Designing a minibinder for a bacterial MarR family transcriptional regulator

The target, a MarR family DNA-binding transcriptional regulator: MRKPKGGDHVDDVLAQWQNVRPEGDASPMAIFTRVYRLSKYLNRRIADVFRKHGLHDGEFDLLATLYRSGQPQGLTPNALRHAAVLSSGAMTNRLDRLEAAGLIQRVPNPDDRRSLLIRLTVQGQTVLLGCLDEYLATLDGVQAPLDKEQRQALASGLRVLLRTLEEQGDD

The starting binder: VDLLNFSFSVSSGASEEDQRDFEEVLELAKEFINKGPIKPRILKNVIALEKKRTKDPELRKGYSEIAELVDEASQQ

Predicted complex (target, then binder):
């Protein structure tokens, strides 16, 4: 196995495929294998940030969605589900835990007596905003090797892929 | 800064929940004045959101007064 010349582990993998299967084209792995490995590294670092602030898996996304909605009175559960960045099959359980932790509350919906609004408590806002600061600092630190043009190009390419897959997913 | 003497009374337009939220924000402001760990930017954001949420004019005035006191303390 040859050491990559200033490269990463994925360069090794691609070189190995070229060696054992020279008639094939493994180049599509260059993007997707790196996305997969980056996701694992980022998830570990981000989970550490969330744990430091008392947040479990998926809870930051819910708090952040409530805050950025611009709806001080809160969102219905359906509106929250549609606005959240990460899909979750366990949203009710997460909301129950967040309410038990004092970070959200369910309040009467003045516009629809059959439903409740989910809103951030004062404590929920302070936890979210403190966690958000550290989260953004972590992401910025990971992105530090990239200049502005590289960051823009990467985000643009990922947006194209994500939009395409979201349209095909039909969920 | 005279946050220790700042008091809150029930108005006819304020719910008990809204009064408890106000008292919680007041306690955060007192912690800030006493060199507690809360960052002033976070506290100001909390004040702004809670002010937007409440309709009671006395609570809205109270939130504005807390924001002013936090600003004064931030300059020192």
């Amino acid at each position: 196995m040859r050491k990559p010349k200033g490269g990463d582990h994925v360069d090794d993998v691609l070189a190995q495929w070229q060696n054992v299967r020279p008639e094939g084209d493994a180049s599509p792995m260059a993007i997707f294998t790196r996305v997969y490995r980056l996701s694992k590294y980022l998830n570990r670092r981000i989970a550490d940030v969330f744990r430091k602030h008392g947040l479990h898996d998926g809870e930051f996304d819910l708090l952040a969605t409530l805050y950025r909605s611009g709806q001080p009175q809160g969102l219905t559960p359906n509106a929250l589900r549609h606005a959240a960045v990460l899909s979750s099959g366990a949203m009710t359980n997460r909301l129950d835990r967040l309410e038990a932790a004092g970070l959200i509350q369910r309040v009467p919906n003045p516009d629809d007596r059959r439903s409740l609004l989910i809103r951030l408590t004062v404590q929920g806002q302070t936890v979210l905003l403190g966690c958000l600061d550290e989260y953004l600092a972590t992401l910025d630190g990971v992105q530090a090797p990239l200049d502005k043009e590289q960051r823009q190009a990467l985000a643009s390419g990922l947006r194209v892929l994500l939009r395409t897959l979201e349209e095909q997913g039909d969920d | 800064v005279d946050l220790l003497n700042f008091s809150f009374s029930v108005s006819s337009g304020a719910s008990e929940e809204d009064q408890r939220d106000f008292e919680e924000v007041l306690e955060l402001a007192k912690e800030f004045i006493n060199k507690g760990p809360i960052k002033p930017r976070i506290l100001k954001n909390v004040i702004a959101l809670e002010k937007k949420r409440t309709k009671d004019p006395e609570l809205r005035k109270g939130y504005s007064e807390i924001a002013e006191l936090v600003d004064e303390a931030s300059q020192q």

All structures and outcomes here are computed, and each effect on binding reflects a model's judgment of the interface rather than a measurement.

What happens in round 1, when the binder takes D to N at position 21, E to D at position 24, I to A at position 42 and V to A at position 46?

Prediction: The variant scores far below the starting design, which remains the incumbent, or best so far. Originally, D21 and E24 on the binder's first helix lie against target V122, with D21 also forming a salt bridge to target R119. On the second helix, I42 and V46 meet target L129 and Q125. The variant cannot be placed reliably. Lost charge and smaller side chains may both contribute.

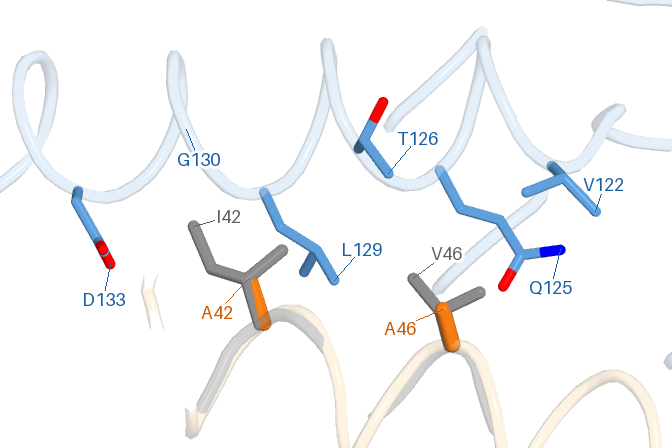
I to A at position 42 and V to A at position 46, overlaid on the earlier pose near target Q125 and L129, with old side chains gray, new ones orange and target residues blue. Throughout, dashed lines are the polar contacts of just the one model drawn; a bond that most other predictions lack is treated as absent in the text.

In round 2, what comes of L to I at position 49?

Prediction: It scores about level with the incumbent and is not kept. L49, on the second helix, touches target Y67, P72 and Q125. Isoleucine, similar in size and hydrophobicity, keeps Y67 and Q125, and losing P72 appears to cost little.

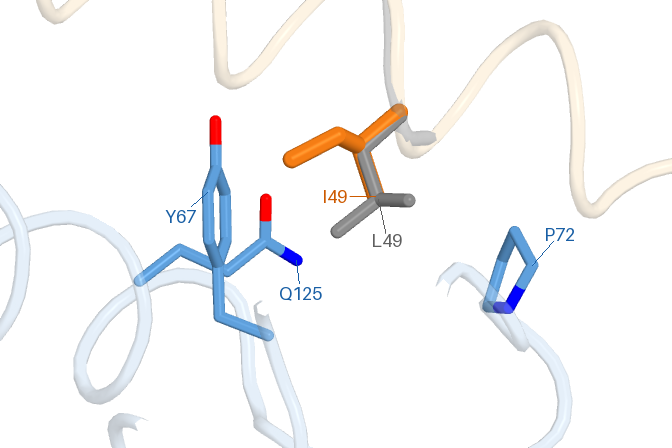
L to I at position 49, with target Y67, P72 and Q125.

How does round 3 fare, with I to Q at position 42 and V to A at position 46?

Prediction: Predicted binding is much weaker, and the incumbent stays. No dependable pose emerges. Glutamine would put a polar group against hydrophobic target L129, while alanine offers target Q125 less surface. Either could be responsible.

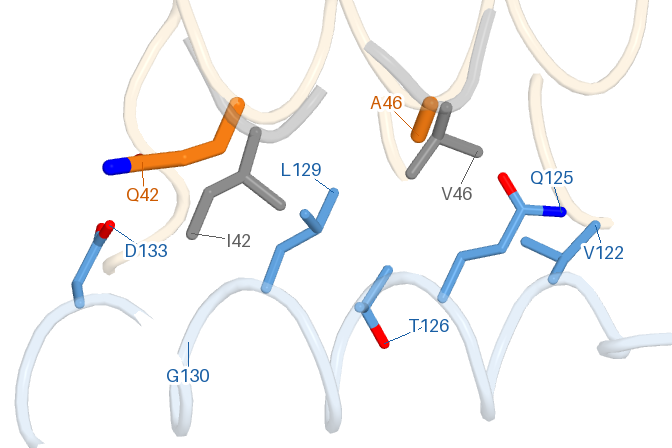
I to Q at position 42 and V to A at position 46, overlaid on the earlier pose near target Q125 and L129.

What follows in round 4 from K to H at position 39 and E to T at position 50?

Prediction: The pair scores below the incumbent and is dropped. On the second helix, K39 forms a salt bridge with target D133, while E50 pairs with target R119, rests on V122 and hydrogen bonds to Q125. The new pose is uncertain, but the mostly neutral histidine and short threonine may not maintain these interactions.

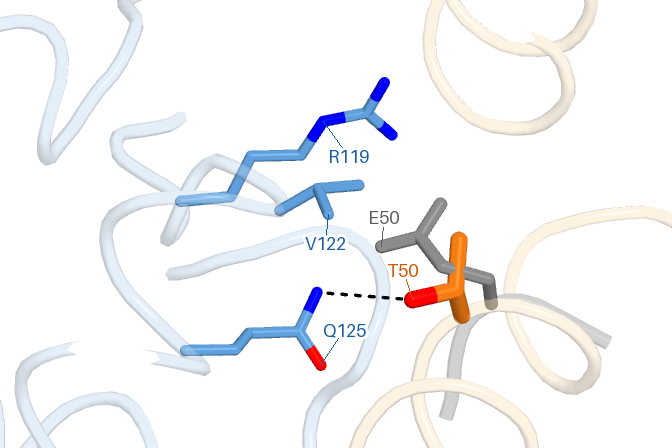
E to T at position 50, with target R119, V122 and Q125.

Round 5 combines A to S at position 14, E to A at position 31, K to R at position 39 and V to I at position 46. What is the effect?

Prediction: Predicted binding is weaker, so none is kept. Binder A14, in a loop, and E31, on the first helix, have no lasting target contact. Arginine preserves the charge facing target D133, and isoleucine adds a little bulk beside target Q125. With no trustworthy pose, the contacts do not explain the decline.

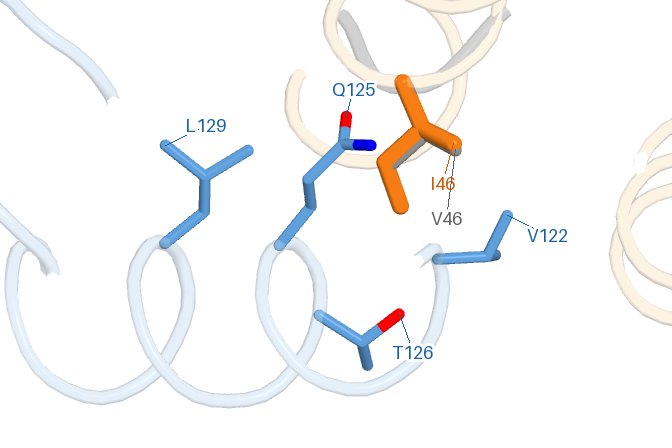
V to I at position 46, with target V122, Q125, T126 and L129.

What does round 6 yield, with D to A at position 21 and E to Y at position 50?

Prediction: It scores far below the incumbent, which stands. Both original acids pair with target R119 and touch V122. The variant has no well-defined placement. Alanine may offer too little contact, or tyrosine's ring may crowd the space near target Q125.

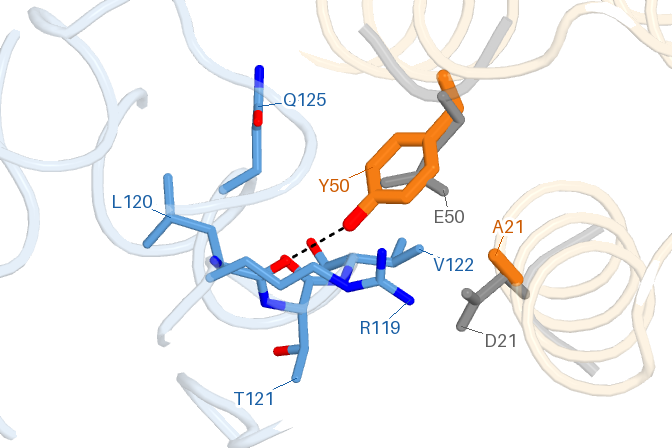
D to A at position 21 and E to Y at position 50, with target R119, V122 and Q125.

In round 7, how does the design respond to R to A at position 60?

Prediction: Predicted binding is essentially unchanged, and the incumbent stays. Neither residue at this spot on the binder's third helix makes a steady target contact, which probably explains the tolerance.

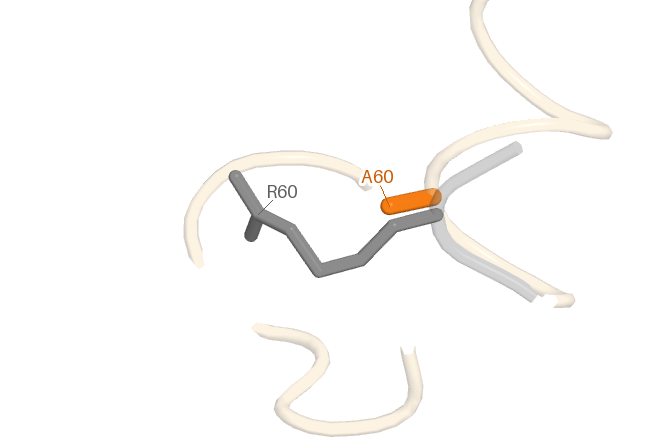
R to A at position 60, with no target residue near enough to draw.

What about D to R at position 21, in round 8?

Prediction: It scores about the same and is not adopted. Arginine keeps the contact with target V122 and hydrogen bonds to target Q105 and the L120 backbone. However, it sets a positive charge beside target R119, which loses its salt bridges to binder positions 21 and 50. Gains and losses seem to cancel.

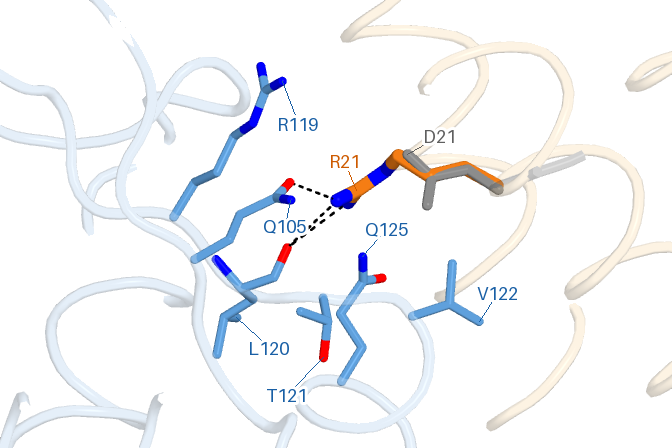
D to R at position 21, with target Q105, R119, L120 and V122.

Where does R to Q at position 53 leave round 9?

Prediction: Far below the incumbent, which is retained. Binder R53, on the second helix, lies against target P72 and, despite their like charges, R119. It also has a backbone hydrogen bond with target Q73. The glutamine variant cannot be docked with confidence, suggesting that arginine's reach and hydrogen-bonding tip matter more than the repulsion.

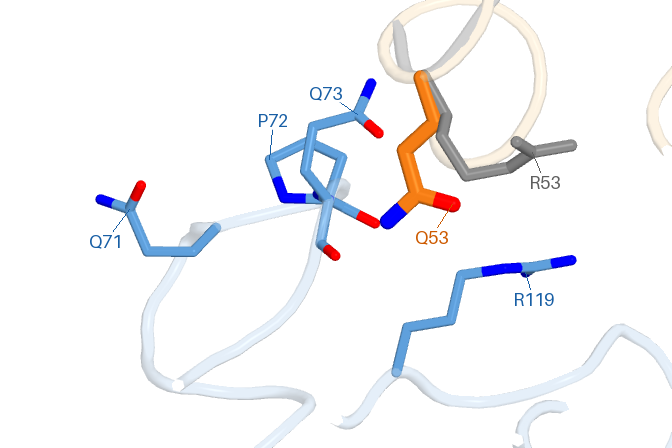
R to Q at position 53, overlaid on the earlier pose near target P72, Q73 and R119.

What happens in round 10, with E to L at position 17 and E to Q at position 50?

Prediction: Predicted binding is much stronger, and this variant becomes the incumbent. On the first helix, L17 trades a salt bridge with target R119 for packing against target Q105. Q50 also gives up R119 but keeps the V122 contact and the hydrogen bond to Q125, for which a neutral amide suffices. Binder D21 loses its bridge to R119 too, and L49 leaves target P72, while R53 gains hydrogen bonds to the backbone of target P72 and L120. The new packing and backbone bonds may outweigh the lost charge pairs, though neither replacement can be credited alone.

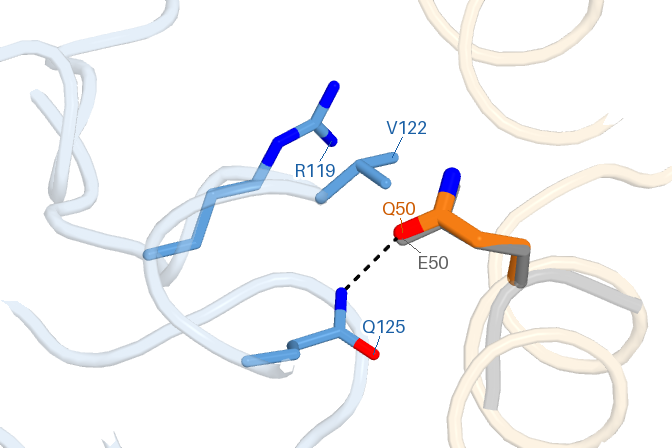
E to Q at position 50, with target R119, V122 and Q125.

How does the new incumbent take R to F at position 53, in round 11?

Prediction: The variant scores far below it and is discarded. No reliable pose is found. A phenyl ring cannot donate the hydrogen bonds that R53 makes to the backbone of target P72 and L120, a likely reason for the drop.

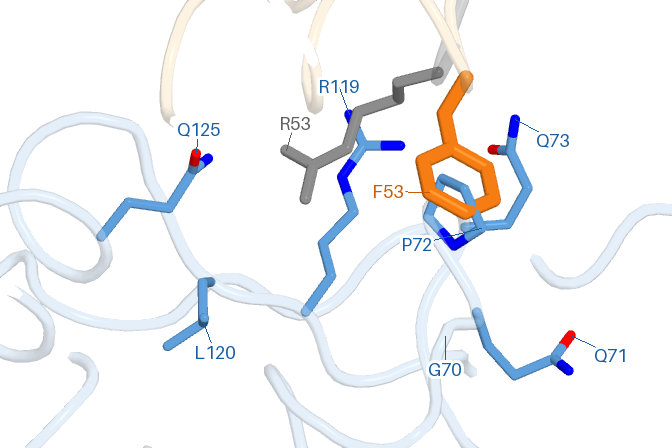
R to F at position 53, overlaid on the earlier pose near target P72, R119 and L120.

In round 12, what results from E to V at position 24 and L to A at position 49?

Prediction: Predicted binding is much weaker, so the incumbent holds. E24 rests on target V122, and L49 on target Y67 and Q125. The variant's position is unresolved. Alanine plausibly leaves a gap that leucine or isoleucine fills, but valine may share the blame.

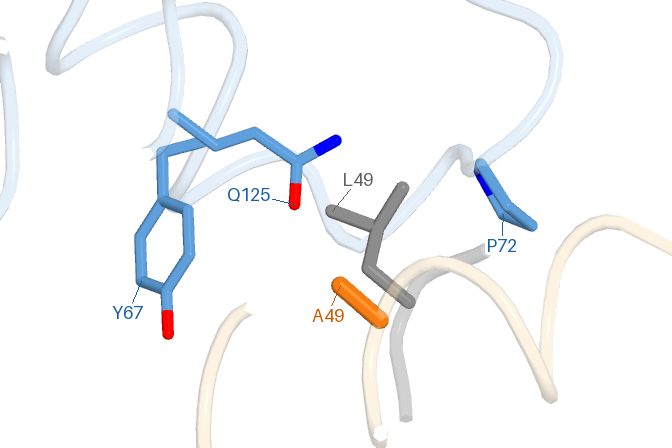
L to A at position 49, with target Y67, P72 and Q125.

What does D to E at position 21 do in round 13?

Prediction: It scores above the incumbent and takes its place. D21 by now only touches target V122. Glutamate keeps that contact, restores the salt bridge to target R119 and hydrogen bonds to target Q105. Its extra carbon seems to provide reach, without the repulsion that arginine brings here.

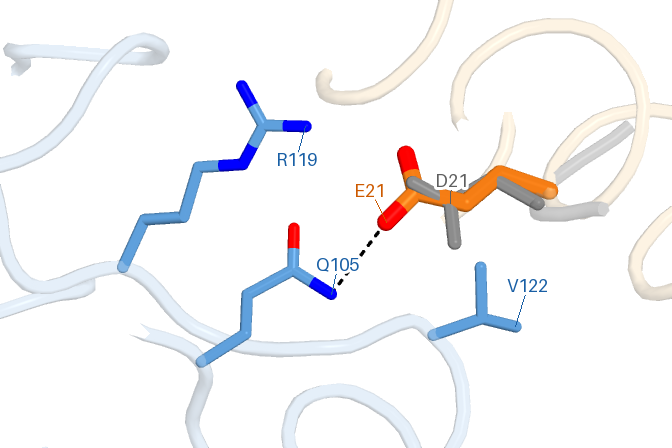
D to E at position 21, with target Q105, R119 and V122.

Round 14 brings D to S at position 2, L to E at position 4, P to V at position 40 and L to F at position 49. How does it compare?

Prediction: Predicted binding is stronger, and all four replacements carry forward. Loop positions 2 and 4 and second-helix position 40 have no steady target contact before or after. F49 keeps target Y67 and Q125 and regains P72, as might suit a broad ring. Binder F32 and I42 now touch target T126, and N45 touches target L129, although the E21 hydrogen bond to Q105 and the R53 backbone bond with Q73 disappear. The ring may help, but so might removing a helical proline, and this round cannot separate them.

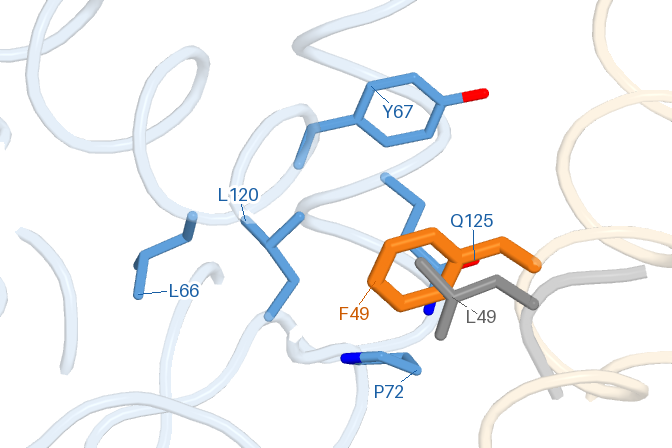
L to F at position 49, with target Y67, P72 and Q125.

On this background, what does round 15 make of R to F at position 53?

Prediction: It scores far below the incumbent and is set aside. F53 lies against target G70 and P72, but the hydrogen bonds to the P72 and L120 backbone are gone. Binder L17 also loses target Q105, and Q50 its bond to Q125. A new contact between binder I42 and target G130 apparently does not compensate.

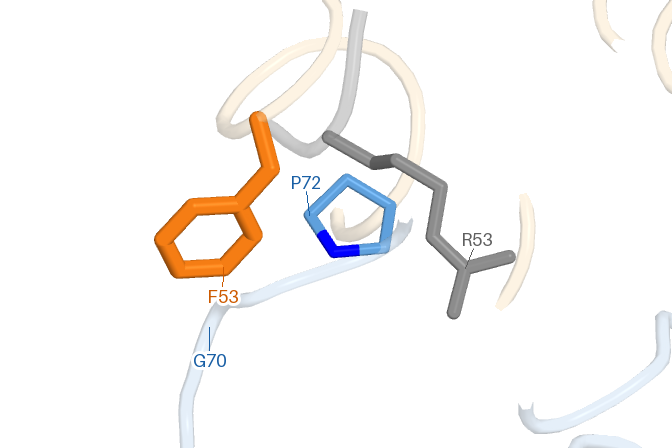
R to F at position 53, with the old binder overlaid on the new pose near target G70 and P72.

And in round 16, what comes of R to E at position 53?

Prediction: Predicted binding is much weaker, leaving the incumbent in place. E53 still touches target P72 and turns the repulsion with R119 into a salt bridge. Yet it cannot donate hydrogen bonds to the target backbone, and binder E24 loses target V122. Arginine's fit appears to count for more than charge pairing.

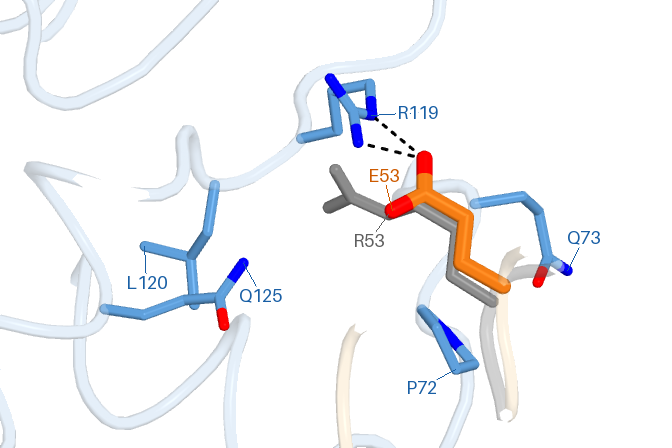
R to E at position 53, with target P72, R119 and L120.

The best design overall is that of round 14, which includes the replacements from rounds 10 and 13. It scores far above the start, with a confidently modelled interface.

Its sequence: VSLENFSFSVSSGASELDQREFEEVLELAKEFINKGPIKVRILKNVIAFQKKRTKDPELRKGYSEIAELVDEASQQ

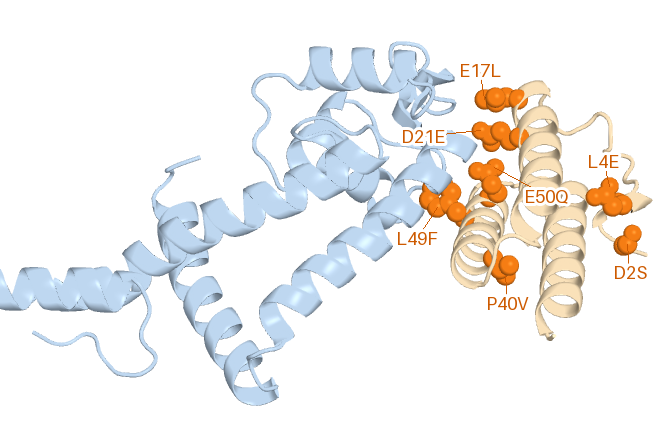
The final complex, with the target pale blue, the binder pale orange and side chains that differ from the start as orange spheres.

For this target, the predictions most clearly favor arginine at binder position 53, hydrogen bonding to the backbone of target P72 and L120. They also favor glutamate at 21 to reach target R119, and the combination of leucine at 17 against Q105 with glutamine at 50 bonding to Q125. Position 49 appears to need a sizeable hydrophobic side chain against target Y67 and Q125. The best design also retains binder E24 and V25 on target V122, F32, I42, N45 and V46 along target Q125, T126 and L129, and R41 paired with target D133, though none is tested alone.

The predictions argue against glutamine, phenylalanine or glutamate at 53 and, less certainly because other replacements accompany them, against alanine at 42, 46 or 49 and threonine or tyrosine at 50. Close packing and backbone hydrogen bonds appear to serve this site better than surrounding target R119 with acids.